Student: The target is glutathione S-transferase from Pseudomonadota: MLKIWGRANSSNVKKALWAAEELSIPYENIPAGGAHGIVDSPEYRAINPNSRVPAIEDDGFALWESNTIVRYLAAKYGKSTLHIEDATKRASAEKWMDWTTSSIAGPFRDVFWNTVRLAPDQQDHAAKAKGLEACGEMFAIADAALAAEPYLSGSDFGVGDIPLGCFAYAWFEMPIKRPDHPHLLAWYERLKARPAYQKAVMTPLT

The starting antibody Fv, numbered sequentially along each chain, is: VH: QVQLQESGPGLVKPSQTLSLTCTVSAYSITDSYHWNWIRQHPGKGLEWIGYISSVGTIRYNPSLKSRVTISRDTSKNQFSLKLSSVTAADTAVYYCARMVFVKSDESWGQGTTLTVSS VL: DIQMTQSPSSLSASVGDRVTITCRASQNVYNDVAWYQQKPGKVPKPLIYSDNKLYSGVPSRFSGSGSGTDFTLTISSLQPEDVATYFCHQEWVFPFTFGAGTKLELK

Folding the sequences together gives this model.
């Protein structure tokens, strides 16, 4: 039985939940982190020493790092929906996973926290403005790639689409002014048609 | 061309709950965008009331939050406003609107006048 | 909440005049100001978003400018069909708020 620890409103947890749904893996989602706590307990730190979510346990095998979890689930449960066997195509898809973590996650947190998550009197609007500019520039890179291919993974949906797809939902659904990214928008519309995306990613923003 | 149409009673007595419905045609309220309620008091400016998003996220104007409920019926492609404990200060033209935060069209209903009078 | 102070509350001008309407935000709203036109008996119509960008179909005589706290809507050459009430709207900080409006009339 696959166990996935993490609060469902975390973009990183959504990566694991969405991958599991795409692969039709039976799983139990155990709330953790934020208001749910438990991540500082000795029991949790034995699974993930960083005290962060997500973490998984798959028949006794513990794993952390959300992008690694997505790759692990795709490789082990091995459907053509996510896993990419050709090394060149896989590397070309996987760069978007790492790029999302290195280039999107930080600026995006500045936008999302200062728009949705923090109370109005706690919001840092200068950080929001800087985050919006950075996200706009980074999303333009993905938009350009999606002019040439329908997915970040290439002609078909795959692992390369999972991390950015989790941020794209909030990006397009927050009450913010966005630059015009028509190919990114079209890609987001294709993701919205997927039942797994609807279930795992498209939840009320909190 | 998305079209929005408000409907409601026109007249409501003080202390009652006003209930308005916006019927949307030519676009599904679950596909994208924010579905808003806005009102305009006689001789005054516009006041944003709240929205419901395509995925059910709801936000309210804090000044009205204790009295307002926004909901949707996706099978009828409608979203609705309830405002409880109304007073004469709630007399206004009520609009529903689709708002798009990307460069694109913003669409409003024609508005419906609601009068709070004993 | 961010207050949007519009001035003047009303004005009269002649066809061909340059018209300027101002809006001041109680705090920095960067460039997230929209302008709306409401003709008598009609619904508000968006004119401008993100301070200075025109919605599709809006005549080029309309322009927006400003940043931070001070914003201006300009009509370069007033036409008879521009008789309306104009509203500014900040879309930066929740809850989003409108100015009280500027009623524009022909002399």
């Amino acid at each position: 039985m696959l166990k996935i620890w993490g609060r469902a409103n975390s973009s990183n947890v959504k990566k694991a939940l969405w991958a599991a749904e795409e692969l039709s893996i039976p799983y139990e989602n155990i709330p953790a982190g934020g208001a749910h706590g438990i991540v500082d307990s000795p029991e949790y730190r034995a699974i993930n020493p960083n005290s962060r979510v997500p973490a998984i346990e798959d028949d006794g095998f513990a794993l952390w790092e959300s992008n690694t979890i997505v790759r692990y689930l795709a490789a082990k449960y091995g459907k053509s929906t996510l896993h990419i066997e050709d090394a060149t195509k896989r590397a070309s898809a996987e760069k978007w996973m790492d790029w999302t973590t290195s280039s999107i996650a930080g600026p995006f947190r500045d936008v999302f926290w200062n728009t949705v998550r923090l109370a109005p009197d706690q919001q840092d609007h200068a950080a929001k403005a800087k985050g919006l500019e950075a996200c706009g520039e980074m999303f333009a890179i993905a938009d350009a790639a999606l002019a040439a291919e329908p997915y970040l993974s290439g002609s078909d949906f795959g692992v390369g689409d999972i991390p950015l797809g989790c941020f794209a939902y909030a990006w397009f659904e927050m009450p913010i002014k966005r630059p015009d990214h028509p190919h990114l928008l079209a890609w987001y519309e294709r993701l919205k048609a997927r039942p797994a995306y609807q279930k795992a990613v498209m939840t009320p923003l909190t | 061309q998305v079209q929005l149409q408000e409907s409601g009673p026109g007249l409501v007595k003080p202390s009652q709950t006003l209930s308005l419905t916006c019927t949307v045609s030519a676009y599904s309220i679950t596909d994208s965008y924010h579905w808003n309620w806005i009102r305009q008091h006689p001789g005054k400016g516009l006041e944003w009331i709240g929205y419901i998003s395509s995925v059910g996220t709801i936000r309210y104007n804090p000044s009205l939050k204790s009295r307002v409920t926004i909901s949707r019926d996706t099978s009828k492609n409608q979203f609705s406003l309830k405002l409880s404990s109304v007073t004469a200060a709630d007399t206004a033209v009520y609009y529903c609107a689709r708002m798009v935060f990307v460069k694109s069209d913003e669409s409003w209903g024609q508005g419906t006048t609601l009068t709070v009078s004993s | 909440d961010i207050q949007m102070t519009q001035s003047p509350s009303s004005l009269s001008a002649s066809v061909g005049d340059r018209v300027t309407i101002t809006c001041r935000a109680s705090q920095n709203v960067y460039n997230d100001v929209a302008w709306y036109q409401q003709k008598p008996g009609k619904v508000p119509k968006p004119l401008i978003y993100s301070d200075n960008k025109l919605y599709s179909g809006v005549p080029s005589r309309f322009s927006g400018s400003g940043s931070g706290t001070d914003f201006t809507l300009t009509i370069s050459s007033l036409q008879p069909e521009d008789v309306a009430t104009y509203f500014c709207h900040q879309e930066w900080v929740f809850p989003f708020t409108f100015g009280a409006g500027t009623k524009l009339e022909l002399k």

Tutor: Every structure here, and every gain, loss or tie, is a computational estimate rather than a measurement.

Student: What comes of tryptophan in place of VL Glu91?

Tutor: The glutamate lies against target Lys177 and forms a salt bridge with it. The candidate ranks far worse than the starting design. No reliable binding pose emerges, probably because a bulky, neutral ring cannot replace that charge pairing.

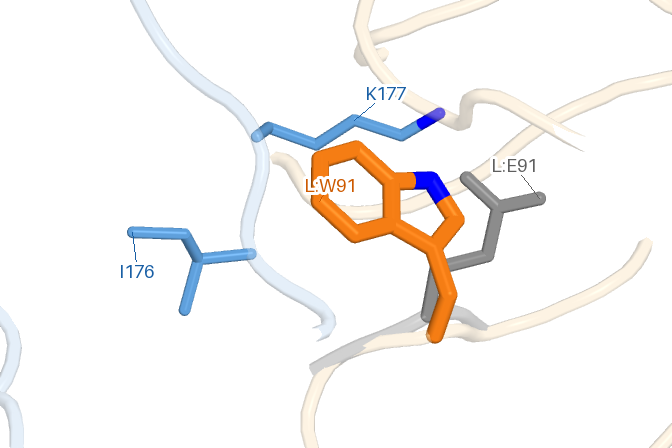
Tryptophan in place of VL Glu91, overlaid on the earlier pose near target Ile176 and Lys177, with the old side chain gray, the new orange and target residues blue. The close-ups each come from a single predicted structure, whose polar contacts are dashed; the text follows the consensus of the predictions, so the two can differ.

Student: And arginine in place of VL Ser50?

Tutor: The serine just grazes target Lys177. This swap ranks far worse, leaving the complex uncertain. A positive charge beside that lysine may repel it.

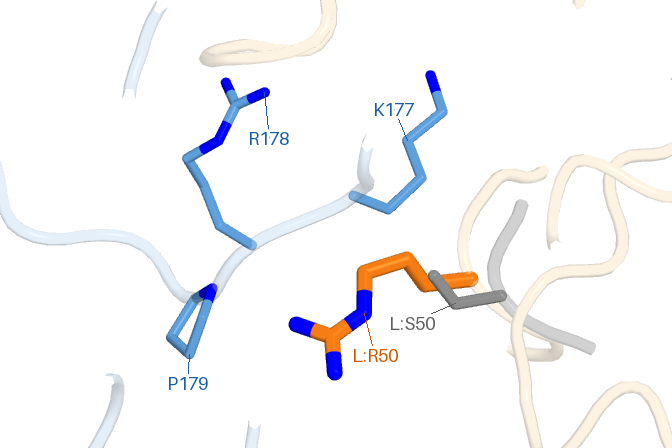
Arginine in place of VL Ser50, near target Lys177, Arg178 and Pro179.

Student: What about arginine in place of VH Thr57?

Tutor: The threonine hydrogen-bonds to the backbone of target Leu205. Arginine ranks far worse, with no dependable pose. Its long side chain likely cannot reproduce that close bond.

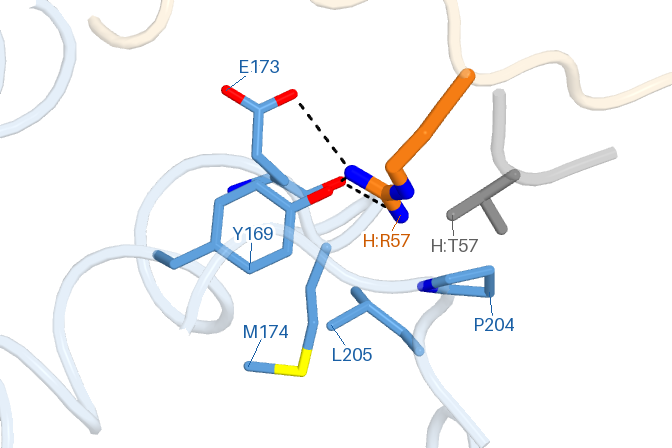
Arginine in place of VH Thr57, near target Tyr169, Glu173 and Leu205.

Student: How does glutamate in place of VL Asp32 fare?

Tutor: The aspartate rests against target Lys177. The candidate ranks worse, and its placement on the target is unclear. The charge is unchanged, so the extra length may be the problem.

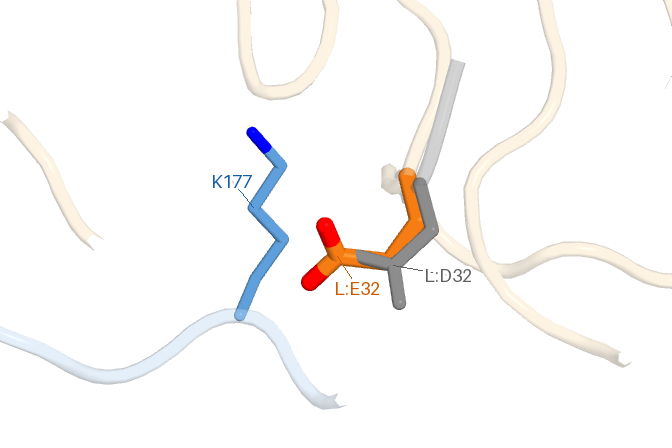
Glutamate in place of VL Asp32, beside target Lys177.

Student: What of glycine in place of VH Asp31, together with leucine in place of VL Glu91?

Tutor: Asp31 makes a backbone hydrogen bond to target Lys192, while Glu91 pairs with target Lys177. Together the swaps rank far worse, so the starting design remains the incumbent. There is no trustworthy pose. Losing the salt bridge is a plausible cause, but neither swap is tested alone.

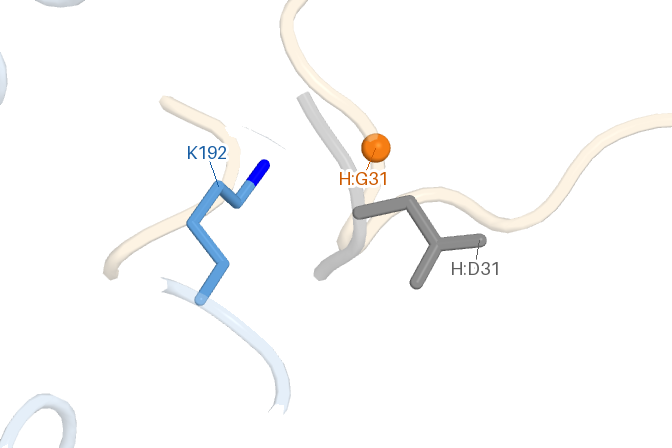
Glycine in place of VH Asp31, beside target Lys192.

Student: And aspartate in place of VL Glu91?

Tutor: Again, the glutamate both touches and salt-bridges target Lys177. Aspartate ranks better, and this candidate becomes the incumbent. The bridge survives without the packing, though VH Ser32 loses its bond to target Lys192 and VL Phe96 its contact with target Pro175. A shorter acid may hold the lysine more comfortably.

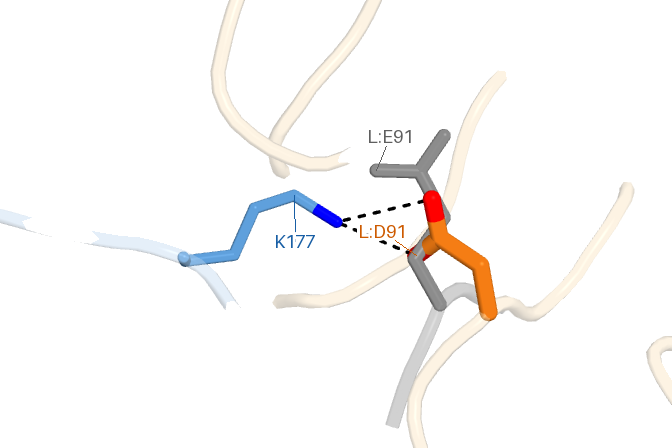
Aspartate in place of VL Glu91, beside target Lys177.

Student: What does glycine in place of VH Val55 do?

Tutor: In the incumbent, the valine sits against target Tyr169 and Glu173. The swap ranks better and is carried forward. The glycine backbone and VH Ser53 now hydrogen-bond to Glu173, and VL Phe96 returns to target Pro175. Removing the side chain probably lets this loop approach the glutamate.

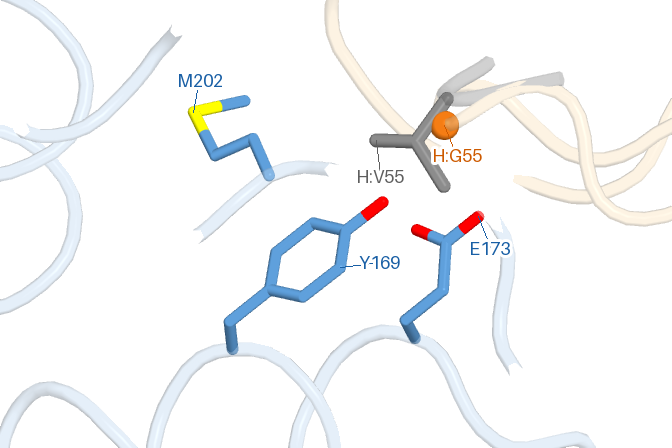
Glycine in place of VH Val55, near target Tyr169, Glu173 and Met202.

Student: How about valine in place of VH Lys103, with tyrosine in place of VL Phe96?

Tutor: The lysine only brushes target Leu185, and the phenylalanine leans on target Pro175. This pair ranks worse than the incumbent. Valine finds no lasting contact, and tyrosine scarcely reaches Pro175. The added hydroxyl might suit that nonpolar spot poorly, though either swap could be responsible.

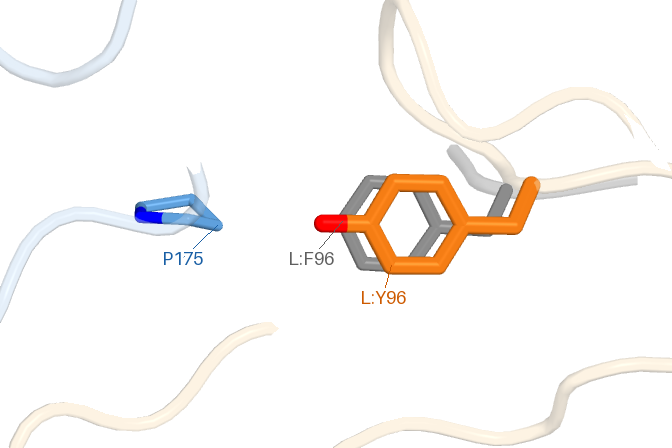
Tyrosine in place of VL Phe96, beside target Pro175.

Student: And leucine in place of VL Phe96?

Tutor: That removes the ring resting on target Pro175. The candidate ranks about level, and the incumbent stays. Leucine makes no consistent target contact, suggesting that this ring's contribution is dispensable.

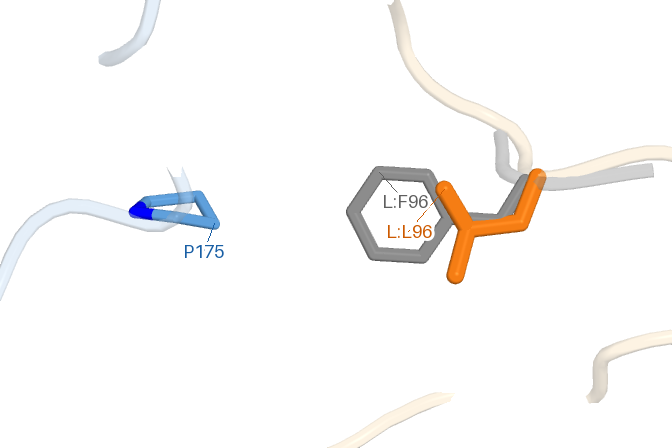
Leucine in place of VL Phe96, beside target Pro175.

Student: What happens with asparagine in place of VL Asp91?

Tutor: The aspartate holds the salt bridge to target Lys177. Asparagine ranks worse. It has no stable target contact, although VL Asn31 picks up a hydrogen bond to the lysine. Since the size hardly changes, negative charge appears to be what matters, consistent with the tryptophan and leucine candidates at this position.

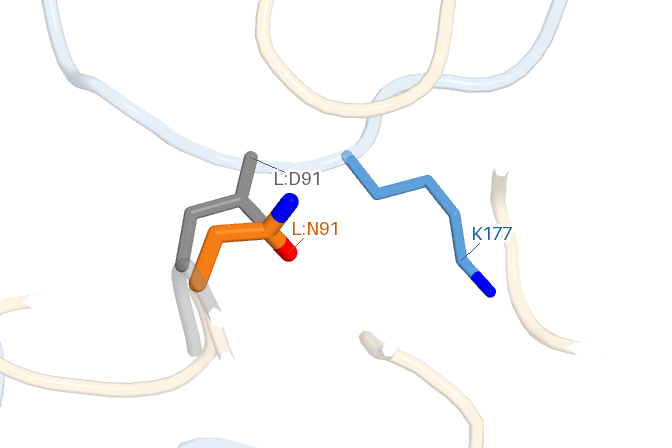
Asparagine in place of VL Asp91, beside target Lys177.

Student: And asparagine in place of VH Gly55?

Tutor: The glycine backbone bonds to target Glu173. This candidate ranks far worse. Asparagine touches and hydrogen-bonds to target Tyr169, and VH Ser32 regains target Lys192. However, Glu173 loses its bonds from VH positions 55 and 53, while VH Val102 leaves target Arg178 and VL Phe96 leaves target Pro175. As with valine, a side chain here seems to obstruct bonding to Glu173.

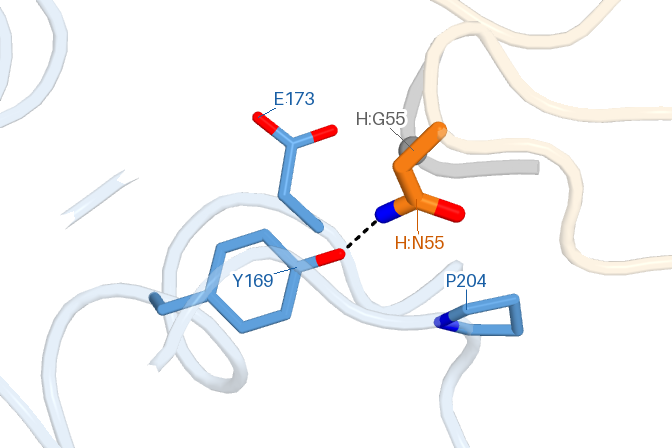
Asparagine in place of VH Gly55, near target Tyr169, Glu173 and Pro204.

Student: What about serine in place of both VH Tyr33 and VH Val100?

Tutor: Neither original residue keeps steady contact with the target. The double swap ranks better, giving a new incumbent. The serines make no lasting contact either, but VH Ser32 gains a hydrogen bond to target Lys192 as VH Asp31 loses its own. VH Phe101 gains a backbone bond to target Arg178, and VH Val102 shifts from Arg178 to target Leu185. Smaller residues may let the loops resettle, though neither swap can take the credit alone.

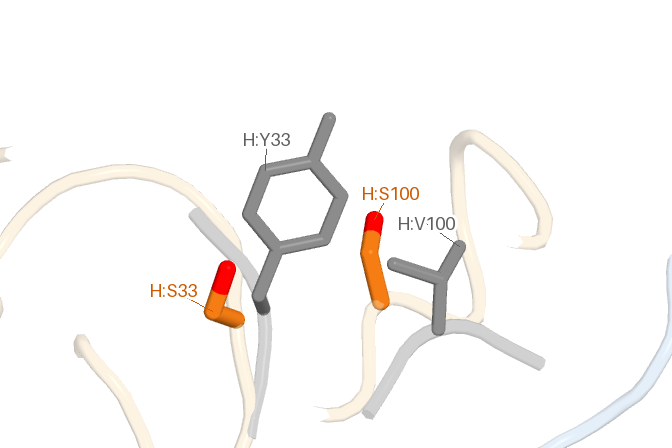
Serine in place of VH Tyr33 and VH Val100, with no target residue near enough to draw.

Student: What of tryptophan in place of VH Gly56, plus phenylalanine in place of VL Trp92?

Tutor: Gly56 skims target Glu173 and Pro204. Trp92 spreads over target His125, Lys128, Ala129 and Leu132, with a backbone bond to Lys128. The combination ranks worse. Phenylalanine keeps the bond but loses Ala129 and Leu132, and the new tryptophan merely grazes Pro204. VH Ser54 also loses its bond to Glu173, and VH Thr57 its packing against target Leu205. Reduced helix coverage, a disturbed VH loop or both could explain it.

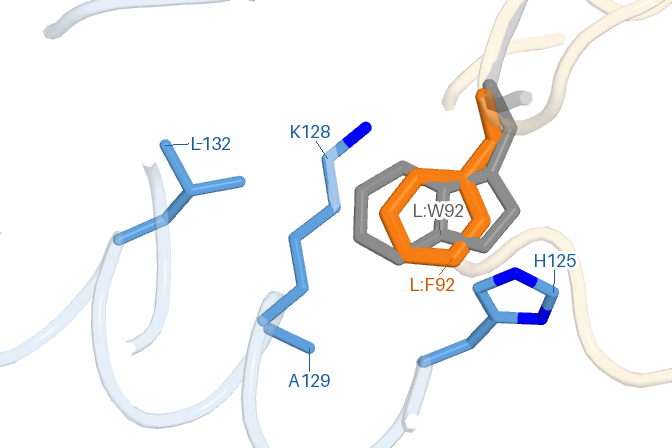
Phenylalanine in place of VL Trp92, near target His125, Lys128, Ala129 and Leu132.

Student: And proline in place of VH Lys103?

Tutor: In the incumbent, this lysine has no persistent target contact. Proline ranks worse. It makes none either, while VL Tyr30 gains packing and VL Trp92 a hydrogen bond with target His125, and VH Thr57 stops packing against target Leu205. These contacts do not clearly explain the result, though proline may constrain the loop.

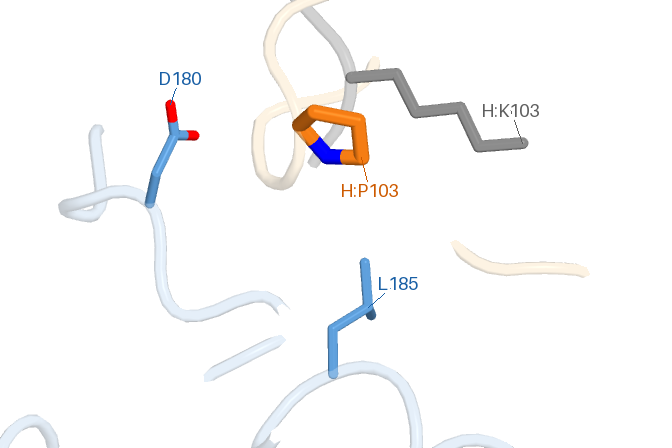
Proline in place of VH Lys103, near target Asp180 and Leu185.

Student: Which design is best overall?

Tutor: The incumbent, carrying VL Asp91 and VH Ser33, Gly55 and Ser100, ranks far better than the start and has a confidently predicted interface: VH: QVQLQESGPGLVKPSQTLSLTCTVSAYSITDSSHWNWIRQHPGKGLEWIGYISSGGTIRYNPSLKSRVTISRDTSKNQFSLKLSSVTAADTAVYYCARMSFVKSDESWGQGTTLTVSS VL: DIQMTQSPSSLSASVGDRVTITCRASQNVYNDVAWYQQKPGKVPKPLIYSDNKLYSGVPSRFSGSGSGTDFTLTISSLQPEDVATYFCHQDWVFPFTFGAGTKLELK

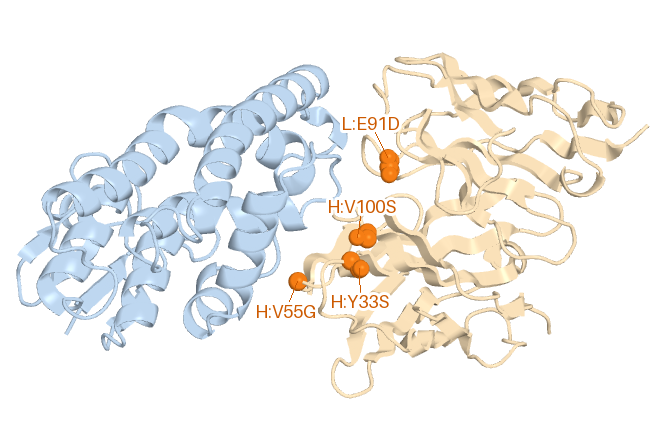
The final complex, with the target pale blue, the binder pale orange and side chains that differ from the start as orange spheres.

Student: So what does this target want from a binder?

Tutor: The predictions favor an acid at VL 91, preferably aspartate, for target Lys177. They favor glycine at VH 55, with neighboring serines bonding to target Glu173, and serines together at VH 33 and 100. The modelled interface also uses VH Thr57 at target Leu205, VL Trp92 across the target helix from His125 to Leu132, and aromatic rings around target Pro175, although VL 96 tolerates leucine.

They disfavor neutral residues at VL 91, a longer acid at VL 32, arginine at VL 50 or VH 57, valine or asparagine at VH 55, and proline at VH 103.